# An acidic loop and a tyrosine edge: an antibody Fv on a DUF7683 domain

The most distinctive residue of this site is a glutamate in the middle of a short, acidic loop, flanked closely by an aspartate and followed by a greasy leucine. It belongs to a DUF7683 domain-containing protein from Emticicia, and the binder is an antibody Fv whose heavy and light chains share the surface.

Target sequence: MEEVQRIIAYYNKESEDLVGEYPINLSLDILNTIFVPSPEDDIHLYFVYEIKENQATVLKKYTNIEFDFSNYSYFLECYNVSS

Starting antibody, heavy then light chain: VH: QVQLQESGAELVRPGASVKLSCKASGYTSTSRGGNWVKQRPGQGLEWIGNIYLVTGITNYNQKFKDKATLTVDKSSNTAYIQLSSPTSEDSAVYYCTRLGLRGMYWGQGTTLTVSA VL: DIQLTQSPALMSASPGEKVTMTCSASSSVFRLYWYQQKPRSSPKPWIYLASNRASGVPARFSGSGSGTSYSLTISSMEAEDAATYYCQQNDLYAATFGGGTKLELK

Predicted complex (target, then binder):
Amino acid sequence: MEEVQRIIAYYNKESEDLVGEYPINLSLDILNTIFVPSPEDDIHLYFVYEIKENQATVLKKYTNIEFDFSNYSYFLECYNVSS
Amino acid sequence: QVQLQESGAELVRPGASVKLSCKASGYTSTSRGGNWVKQRPGQGLEWIGNIYLVTGITNYNQKFKDKATLTVDKSSNTAYIQLSSPTSEDSAVYYCTRLGLRGMYWGQGTTLTVSA
Amino acid sequence: DIQLTQSPALMSASPGEKVTMTCSASSSVFRLYWYQQKPRSSPKPWIYLASNRASGVPARFSGSGSGTSYSLTISSMEAEDAATYYCQQNDLYAATFGGGTKLELK
């Protein structure tokens, strides 16, 4: 298992420019209740996962993020922090 | 959609400091969005570093840490790269880029020529 | 720091041939991108997130892979596909480019 940092990144819907990021420190057990691995063997959720309103509803219970889907697209992203 | 306008080509003598600019139209990123990339003639792409356009925080490729200085002017949405003590090894095209959902968006590149 | 190694550095293909080039990472990466670059032009986004074609990229291009091993495939070479292709990744602090694969028309 890689040492990783997970973030919620958000992008401008029109320009697709990276606007900002929220570091998150949720356990994989919690994240697997929110996101379905795709491909199926991505059980550590290393790939990029779009956050839509149904994921956001659950994520709001663990974060202080105020989602604005009219202006932004939100994604769960994973970064390797090993050097 | 994002447009990056880089400054014009430069011809400098060895040792003369040079500063290149990149003005973005559109949204200002608060993350690691502003990147600079070097490409020497006939060579590959080398990442120089990035800068958070709002905060000015930088990360550098170790190879360029003593060569390049990245800065930003938030009021004009303009990023800069300054090259110290240029040599012929610094002759290259310098690209500014922004991170986006589908990869990097690239400026047109600025050609720097350091005379022999 | 993660290093990306592209193979081969140079290759040729005749029109209609299947082309495959690779990008290997020194440790696992989670987001891999490909760019196409023609002479005197900026790199263009080509494949994002390992397998998705950027806007305007012909369907004959595909990307695949995960972890440390990635590939870009052209199902049937066309003259306009002659270019240099770069893979790229971001970790939390840095970006890395592969050395490129120059694809020439035979």
């Amino acid at each position: 298992m890689e040492e990783v940092q997970r973030i919620i990144a958000y992008y401008n819907k029109e320009s697709e420019d990276l606007v900002g990021e929220y570091p998150i420190n949720l356990s994989l057990d919690i994240l697997n209740t929110i996101f379905v691995p795709s491909p199926e063997d991505d059980i550590h959720l290393y790939f990029v996962y779009e956050i839509k309103e149904n994921q956001a509803t659950v994520l709001k219970k663990y974060t202080n993020i105020e989602f604005d889907f009219s202006n932004y697209s939100y994604f769960l992203e994973c970064y390797n922090v090993s050097s | 959609q994002v447009q990056l306008q880089e400054s014009g080509a430069e011809l400098v003598r060895p040792g003369a400091s040079v500063k290149l600019s990149c003005k973005a139209s559109g949204y200002t990123s608060t993350s690691r969005g502003g990147n600079w990339v070097k490409q020497r003639p006939g060579q590959g792409l080398e990442w120089i570093g990035n800068i958070y356009l709002v905060t000015g925080i930088t990360n550098y490729n170790q190879k360029f840490k003593d060569k390049a200085t990245l800065t930003v002017d938030k009021s004009s949405n303009t990023a800069y790269i300054q090259l110290s003590s240029p040599t012929s090894e610094d002759s290259a095209v310098y690209y500014c880029t922004r991170l986006g959902l589908r990869g990097m968006y690239w400026g047109q590149g600025t050609t720097l020529t350091v005379s022999a | 720091d993660i290093q990306l190694t592209q193979s081969p550095a140079l290759m040729s293909a005749s029109p209609g041939e299947k082309v495959t080039m690779t990008c290997s990472a020194s440790s696992s990466v989670f987001r891999l991108y490909w760019y196409q670059q023609k002479p005197r032009s900026s790199p263009k986004p080509w494949i994002y997130l390992a397998s998705n074609r950027a806007s305007g990229v012909p369907a004959r291009f595909s990307g695949s892979g995960s972890g440390t091993s990635y590939s870009l495939t052209i199902s049937s070479m066309e003259a306009e596909d002659a270019a240099t292709y770069y893979c790229q990744q971001n970790d939390l602090y840095a970006a890395t480019f592969g050395g490129g694969t120059k694809l020439e028309l035979k």

Residues are counted sequentially along each chain, not by an antibody numbering scheme. The structures and the binding effects described here are all computed, and however plausible, none has been measured.

The glutamate is target Glu16, with Asp17 and Leu18 beside it. In the starting model, heavy-chain Arg102 forms a salt bridge with Glu16, and heavy-chain Leu101 lies against target Tyr11, Glu16 and Phe75. Heavy-chain Arg32 pairs with target Glu21. Across the site, light-chain Phe30 covers a patch that includes target Val4, Tyr46 and Tyr79. Each variant below is built on the parent, meaning the best design so far.

## Light-chain loops near Tyr79, and heavy-chain Leu101

With light-chain Asn90Pro in place, the binder is predicted to outperform the parent. Position 90 is in CDR-L3, where both the old asparagine and the new proline only graze target Tyr79. Elsewhere, heavy-chain Tyr105 gives up its packing against target Glu16. The contacts therefore don't explain the gain. Pro90 is carried forward into the new parent.

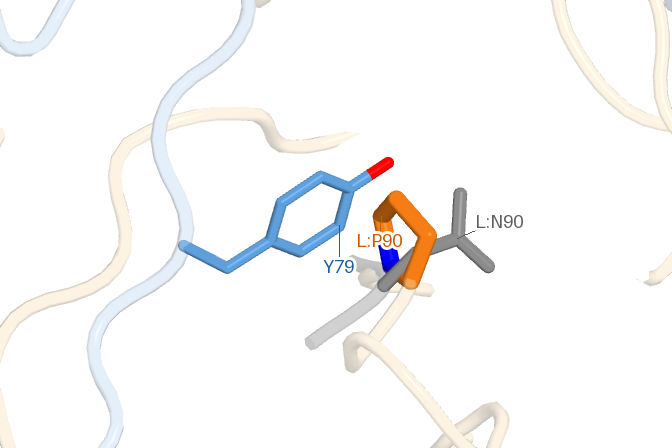
Close-up of light-chain Asn90Pro near target Tyr79, with the old side chain gray, the new one orange and the target's residues blue. Throughout, dashed lines are the polar contacts of just the one model drawn; the discussion ignores those that don't recur across predictions.

The next variant pairs light-chain Phe30His in CDR-L1 with light-chain Pro90Phe, and its predicted binding outlook is negative: worse than the parent. Phe30 had covered target Glu2, Val4, Tyr46, Cys78, Tyr79 and Asn80, whereas His30 rests only on Tyr46 and Phe47. Phe90 does gain packing on Tyr79. The binder also shifts on the target, and heavy-chain Leu99 loses its backbone hydrogen bond and packing with Leu18. The smaller, more polar histidine probably covers the greasy patch less well, but the two mutations can't be judged separately. The parent stays.

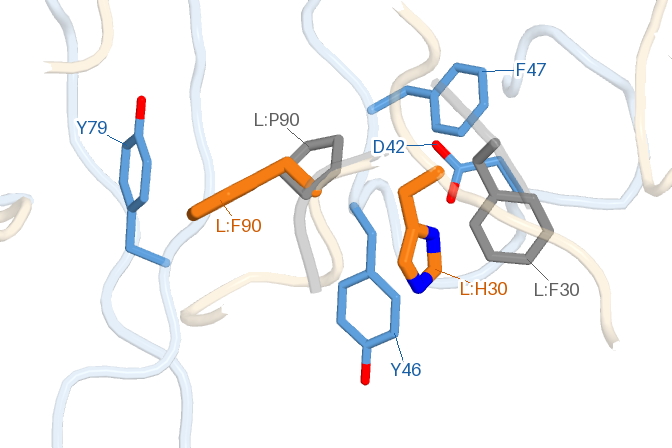
Close-up of light-chain Phe30His and Pro90Phe, with the old binder laid onto the new pose and target Asp42, Tyr46, Phe47 and Tyr79 drawn.

It seems that heavy-chain Leu101Arg, when placed in the parent, is predicted to be inconsequential for binding. This CDR-H3 leucine packs against target Tyr11, Glu16 and Phe75 and shares a backbone hydrogen bond with Glu16. Arginine keeps that bond and the packing on Tyr11 and Phe75, and adds a salt bridge to Glu16. Since Arg102 already offers Glu16 a positive charge, a second one may add little. The parent is unchanged.

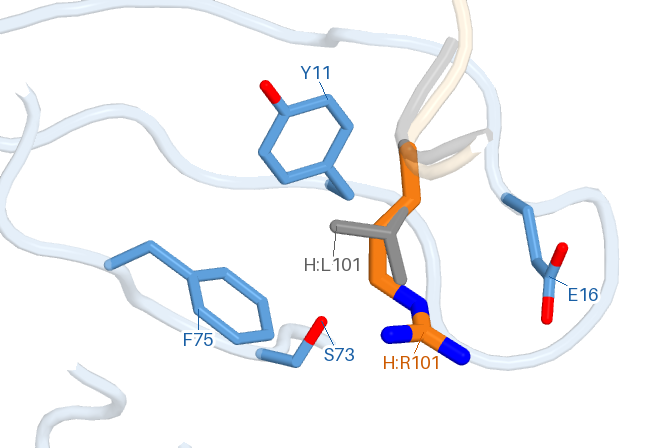
Close-up of heavy-chain Leu101Arg, with target Tyr11, Glu16, Ser73 and Phe75 drawn.

Computationally, the binder carrying light-chain Pro90Ile compares very unfavorably with the parent. Proline's slight touch on target Tyr79 disappears, and isoleucine makes no lasting contact of its own. The pose moves as well: heavy-chain Leu99 again loses its backbone bond and packing with Leu18, while heavy-chain Tyr27 gains packing on that same leucine. So little direct contact at position 90 can't account for so large a loss, although the shifted pose goes along with it. Proline stays.

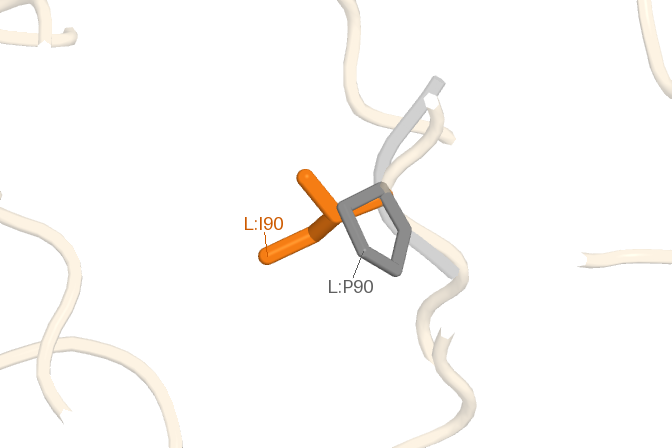
Close-up of light-chain Pro90Ile, with the old binder laid onto the new pose and no target residue close enough to be drawn.

Light-chain Phe30Pro makes predicted binding much weaker. Proline still touches target Tyr46, Cys78 and Tyr79, but phenylalanine's contacts with Glu2, Val4 and Asn80 are gone. Light-chain Arg31 loses its side-chain hydrogen bond to the backbone of Cys78, and heavy-chain Leu99 loses both of its contacts with Leu18. The likely reason is size: proline is smaller, has no aromatic ring and covers less of the patch. Phe30 remains in the parent.

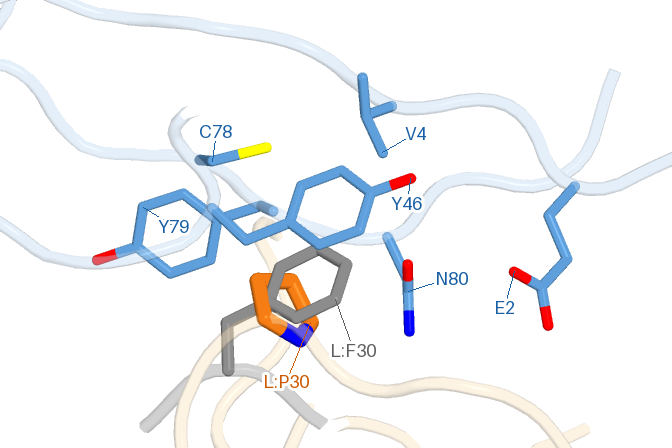
Close-up of light-chain Phe30Pro, with target Glu2, Val4, Tyr46, Cys78, Tyr79 and Asn80 drawn.

## Heavy-chain loops over the acidic stretch

The way I see it, heavy-chain Arg32Glu is a predicted loss for binding. In the parent, this CDR-H1 arginine forms a salt bridge with target Glu21 and a hydrogen bond to Tyr79. Glutamate gives up both and sits near Asp17, where like charges probably repel. Light-chain Arg31 picks up a salt bridge with target Glu77, which evidently does not make up the difference. The parent keeps Arg32.

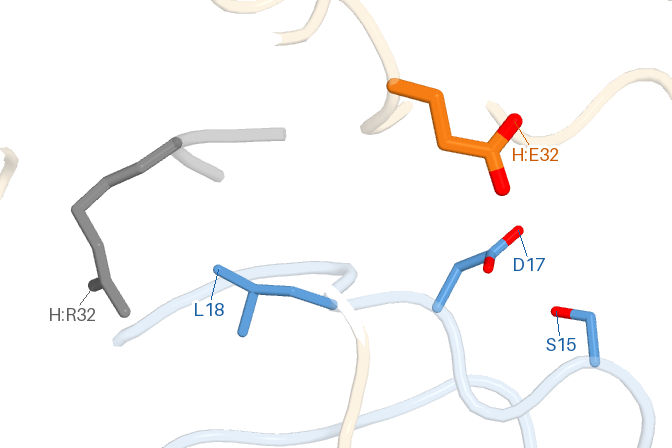
Close-up of heavy-chain Arg32Glu, with the old binder laid onto the new pose and target Ser15, Asp17 and Leu18 drawn.

With heavy-chain Gly100Thr in place, the binder is expected to outperform the parent. Glycine, in CDR-H3, only brushes target Tyr11, Glu16, Asp17 and Leu18, while threonine packs against Glu16. Nearby, heavy-chain Arg98 gains a side-chain hydrogen bond to the backbone of Ser15 and rests on Asp17, and Arg32 gains a backbone hydrogen bond with Leu18 but loses its bond to Tyr79. A plausible reason is simply that threonine has a side chain with which to cover Glu16. Thr100 joins Pro90 in the new parent.

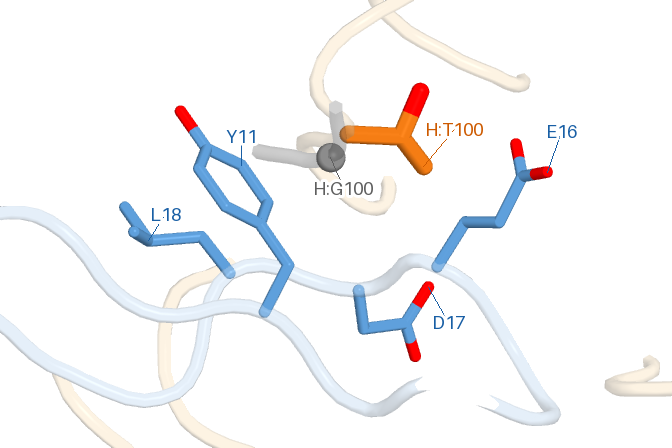
Close-up of heavy-chain Gly100Thr, with target Tyr11, Glu16, Asp17 and Leu18 drawn.

## CDR-L3 at position 93, and CDR-H2 with its neighbors

For light-chain Tyr93Arg, the predicted binding outlook is neutral. Neither tyrosine nor arginine holds a lasting contact with the target, which fits the lack of effect. Small exchanges occur elsewhere: heavy-chain Tyr52 gains packing on Leu18, while heavy-chain Arg32 loses its backbone bond to that residue. The parent stands.

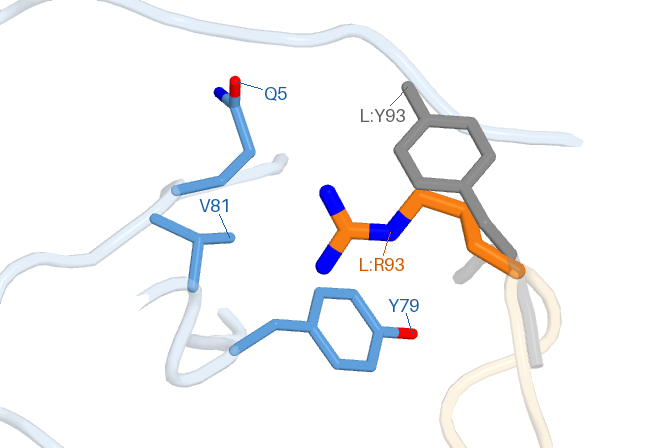
Close-up of light-chain Tyr93Arg, with target Gln5, Tyr79 and Val81 drawn.

It seems that heavy-chain Tyr52Phe, placed in the parent, is also predicted to be inconsequential for binding. Tyr52, in CDR-H2, has a hydrogen bond to target Glu21. Phenylalanine lacks the hydroxyl, loses that bond and merely skims Val19. The bond probably contributes little in this parent, which is retained.

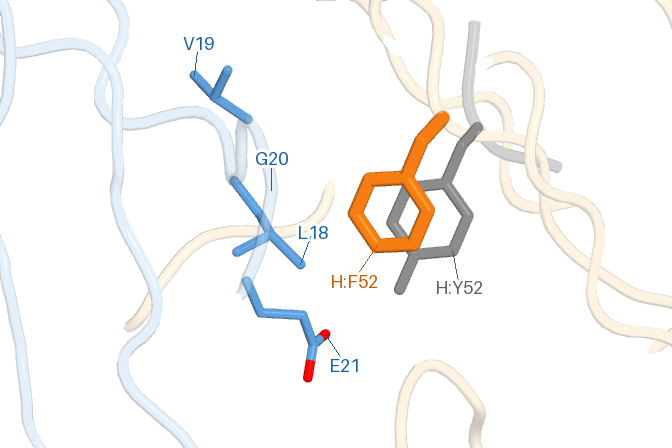
Close-up of heavy-chain Tyr52Phe, with target Leu18, Val19, Gly20 and Glu21 drawn.

Computationally, the binder carrying heavy-chain Tyr52Trp performs comparably to the parent. The larger tryptophan replaces the hydrogen bond to Glu21 with packing over target Leu18, Gly20 and Glu21, and heavy-chain Leu99 regains packing on Leu18. The added aromatic surface may only offset the lost polar contact. Tyr52 stays.

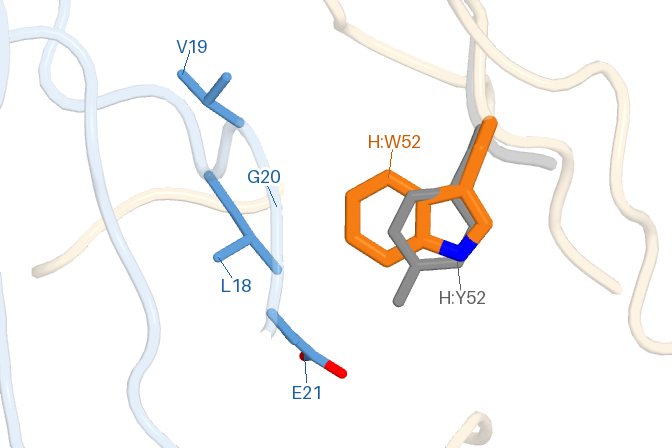
Close-up of heavy-chain Tyr52Trp, with target Leu18, Val19, Gly20 and Glu21 drawn.

Together, heavy-chain Arg32His and Thr100Arg make predicted binding much weaker. Arg32 had a backbone hydrogen bond with target Leu18 and packed on Val19; His32 just grazes Leu18. Arg100 looks well supplied, with packing on Glu16, a salt bridge to Asp17 and a side-chain hydrogen bond to the backbone of Ser15. Yet Arg98 loses its own bond to Ser15, so the new arginine may partly replace a contact that already existed. That doesn't explain the size of the loss, and the pair leaves the blame unassigned. Neither mutation is kept.

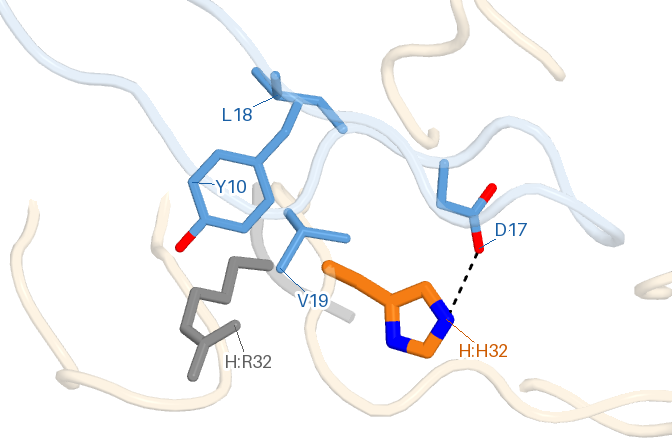
Close-up of heavy-chain Arg32His, with target Tyr10, Asp17, Leu18 and Val19 drawn.

The way I see it, heavy-chain Tyr52Asn is a predicted non-event for binding. Asparagine makes no lasting contact, so the bond to Glu21 is lost. Heavy-chain Tyr27 gains packing on target Asn12 and Val19, while Arg98 loses its contacts with Ser15 and Asp17. These changes may roughly cancel. The parent continues with Tyr52.

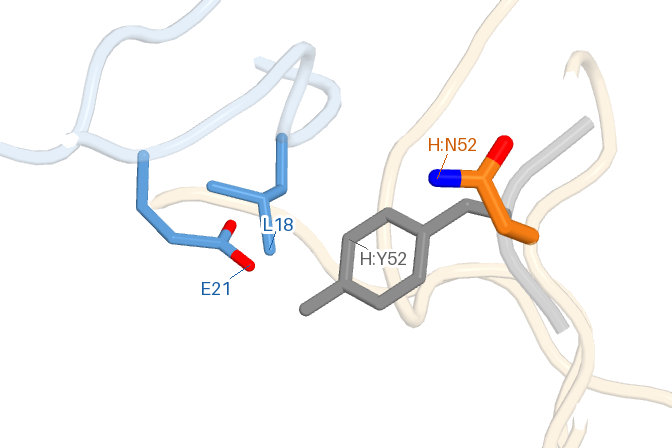
Close-up of heavy-chain Tyr52Asn, with target Leu18 and Glu21 drawn.

## CDR-H3 against Glu16

With heavy-chain Leu101Glu in place, the binder is predicted to underperform the parent by a wide margin. Glutamate keeps the packing on target Tyr11 and Phe75 and even gains a backbone hydrogen bond with Glu16. It also brings a negative charge close to that residue's own, and this repulsion is the likely problem. Leu101 is retained.

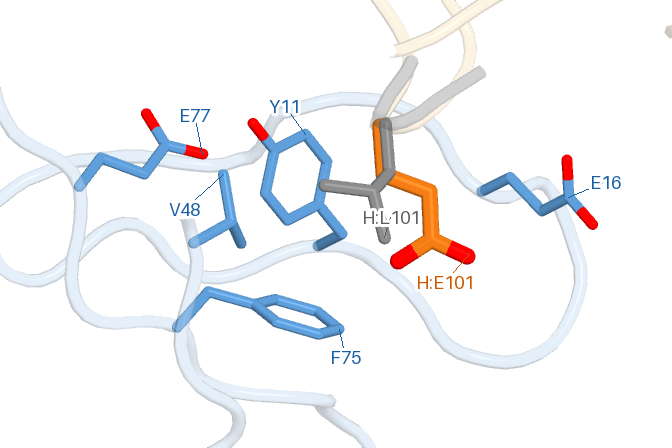
Close-up of heavy-chain Leu101Glu, with target Tyr11, Glu16, Val48, Phe75 and Glu77 drawn.

For heavy-chain Arg102Pro, the predicted binding outlook is negative. Arginine's salt bridge with target Glu16 gives way to simple packing by proline. Heavy-chain Arg32 regains a hydrogen bond to Tyr79, but Tyr52 loses its bond to Glu21 and Arg98 its bond to the backbone of Ser15. Losing the positive charge opposite Glu16 probably matters most. Arg102 stays in the parent.

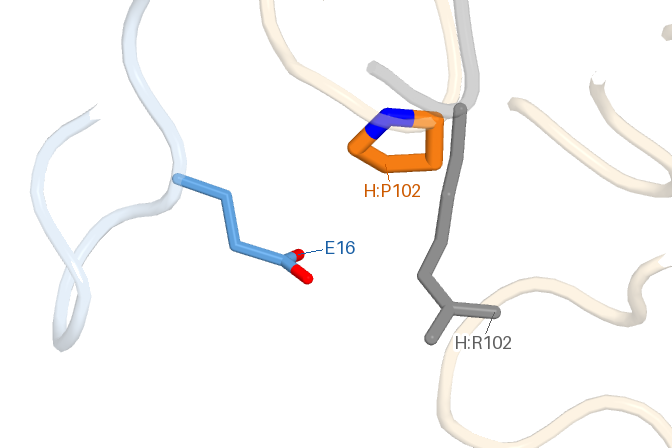
Close-up of heavy-chain Arg102Pro, with target Glu16 drawn.

## CDR-H1 and CDR-L1 on either side of the site

It seems that heavy-chain Ser31Glu and Arg32Ser, placed together in the parent, are predicted to be favorable to binding. Ser31 had rested on target Asp17; Glu31 instead hydrogen-bonds to Asn12 and Tyr72 and packs on Val19 and Tyr72. Ser32 gives up arginine's backbone bond with Leu18 and packing on Val19, but gains a hydrogen bond to Asp17. Heavy-chain Tyr52 now also packs on Leu18, Val19 and Gly20. Glu31 probably helps by meeting polar partners rather than acidic ones, though the pair can't be separated. Both mutations enter the new parent.

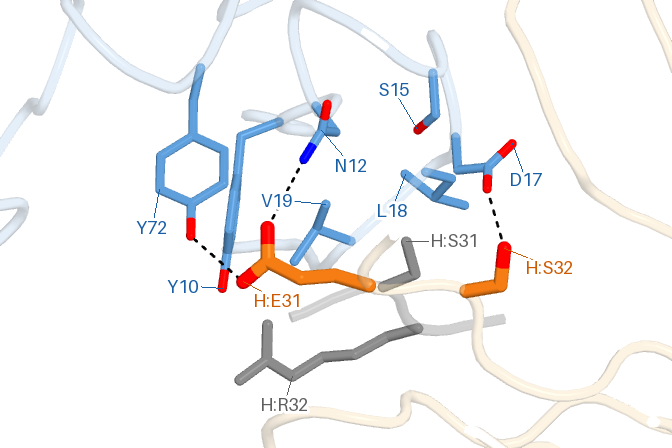
Close-up of heavy-chain Ser31Glu and Arg32Ser, with target Tyr10, Asn12, Ser15, Asp17, Leu18, Val19 and Tyr72 drawn.

Computationally, the binder carrying light-chain Phe30Gln and Arg31Trp compares very unfavorably with the parent. Gln30 keeps only Tyr46 from phenylalanine's broad set of contacts. Trp31 still packs on target Val48 and Tyr79 and adds Glu77, but it loses arginine's salt bridge to Glu77 and hydrogen bond to Tyr79. Swapping a greasy ring for a polar chain, and a positive charge for a neutral ring, probably suits neither spot, though their shares are unknown. The parent is unchanged.

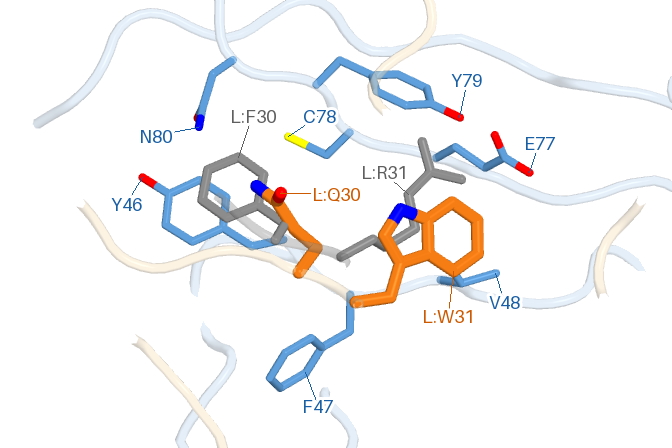
Close-up of light-chain Phe30Gln and Arg31Trp, with target Tyr46, Phe47, Val48, Glu77, Cys78, Tyr79 and Asn80 drawn.

The overall best design therefore carries light-chain Asn90Pro and heavy-chain Gly100Thr, Ser31Glu and Arg32Ser, and is predicted to bind far better than the start.

Final antibody, heavy then light chain: VH: QVQLQESGAELVRPGASVKLSCKASGYTSTESGGNWVKQRPGQGLEWIGNIYLVTGITNYNQKFKDKATLTVDKSSNTAYIQLSSPTSEDSAVYYCTRLTLRGMYWGQGTTLTVSA VL: DIQLTQSPALMSASPGEKVTMTCSASSSVFRLYWYQQKPRSSPKPWIYLASNRASGVPARFSGSGSGTSYSLTISSMEAEDAATYYCQQPDLYAATFGGGTKLELK

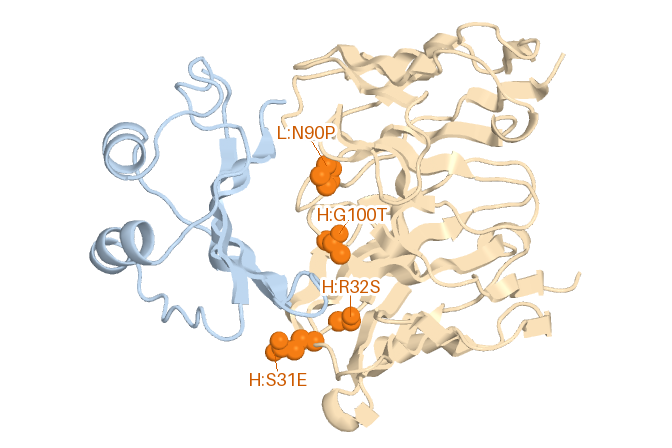
The whole final complex, with the target pale blue, the binder pale orange and the side chains that differ from the start shown as orange spheres.

## What this target wants from a binder

The predictions favor positive charge opposite the acidic loop, in the right places. Heavy-chain Arg102 should stay to face Glu16, and in the final model Arg98 forms a salt bridge with Asp17. More arginine is not automatically better: it is neutral at heavy-chain position 101, and at 100 it appears only in a losing pair. Position 101 suits leucine, tolerates arginine and should not be glutamate. At 100, threonine is favored over glycine.

In CDR-H1, the favored combination is Glu31 with Ser32, tested only as a pair. Acid is not banned from this loop, but it seems to need polar partners such as Asn12 and Tyr72; glutamate at 32, near Asp17, is disfavored.

On the light chain, Phe30 should remain a large aromatic: proline alone costs much, and histidine and glutamine both appear in losing pairs. Arg31 is best kept for Glu77 and Tyr79, though its only replacement was tested alongside a change at 30. Proline is favored at 90 and isoleucine strongly disfavored, for reasons the contacts leave open.

Light-chain position 93 and heavy-chain position 52 look tolerant. The substitutions at 52, however, came before Glu31 and Ser32, and Tyr52 makes broader contacts in the final model, so that freedom may no longer hold.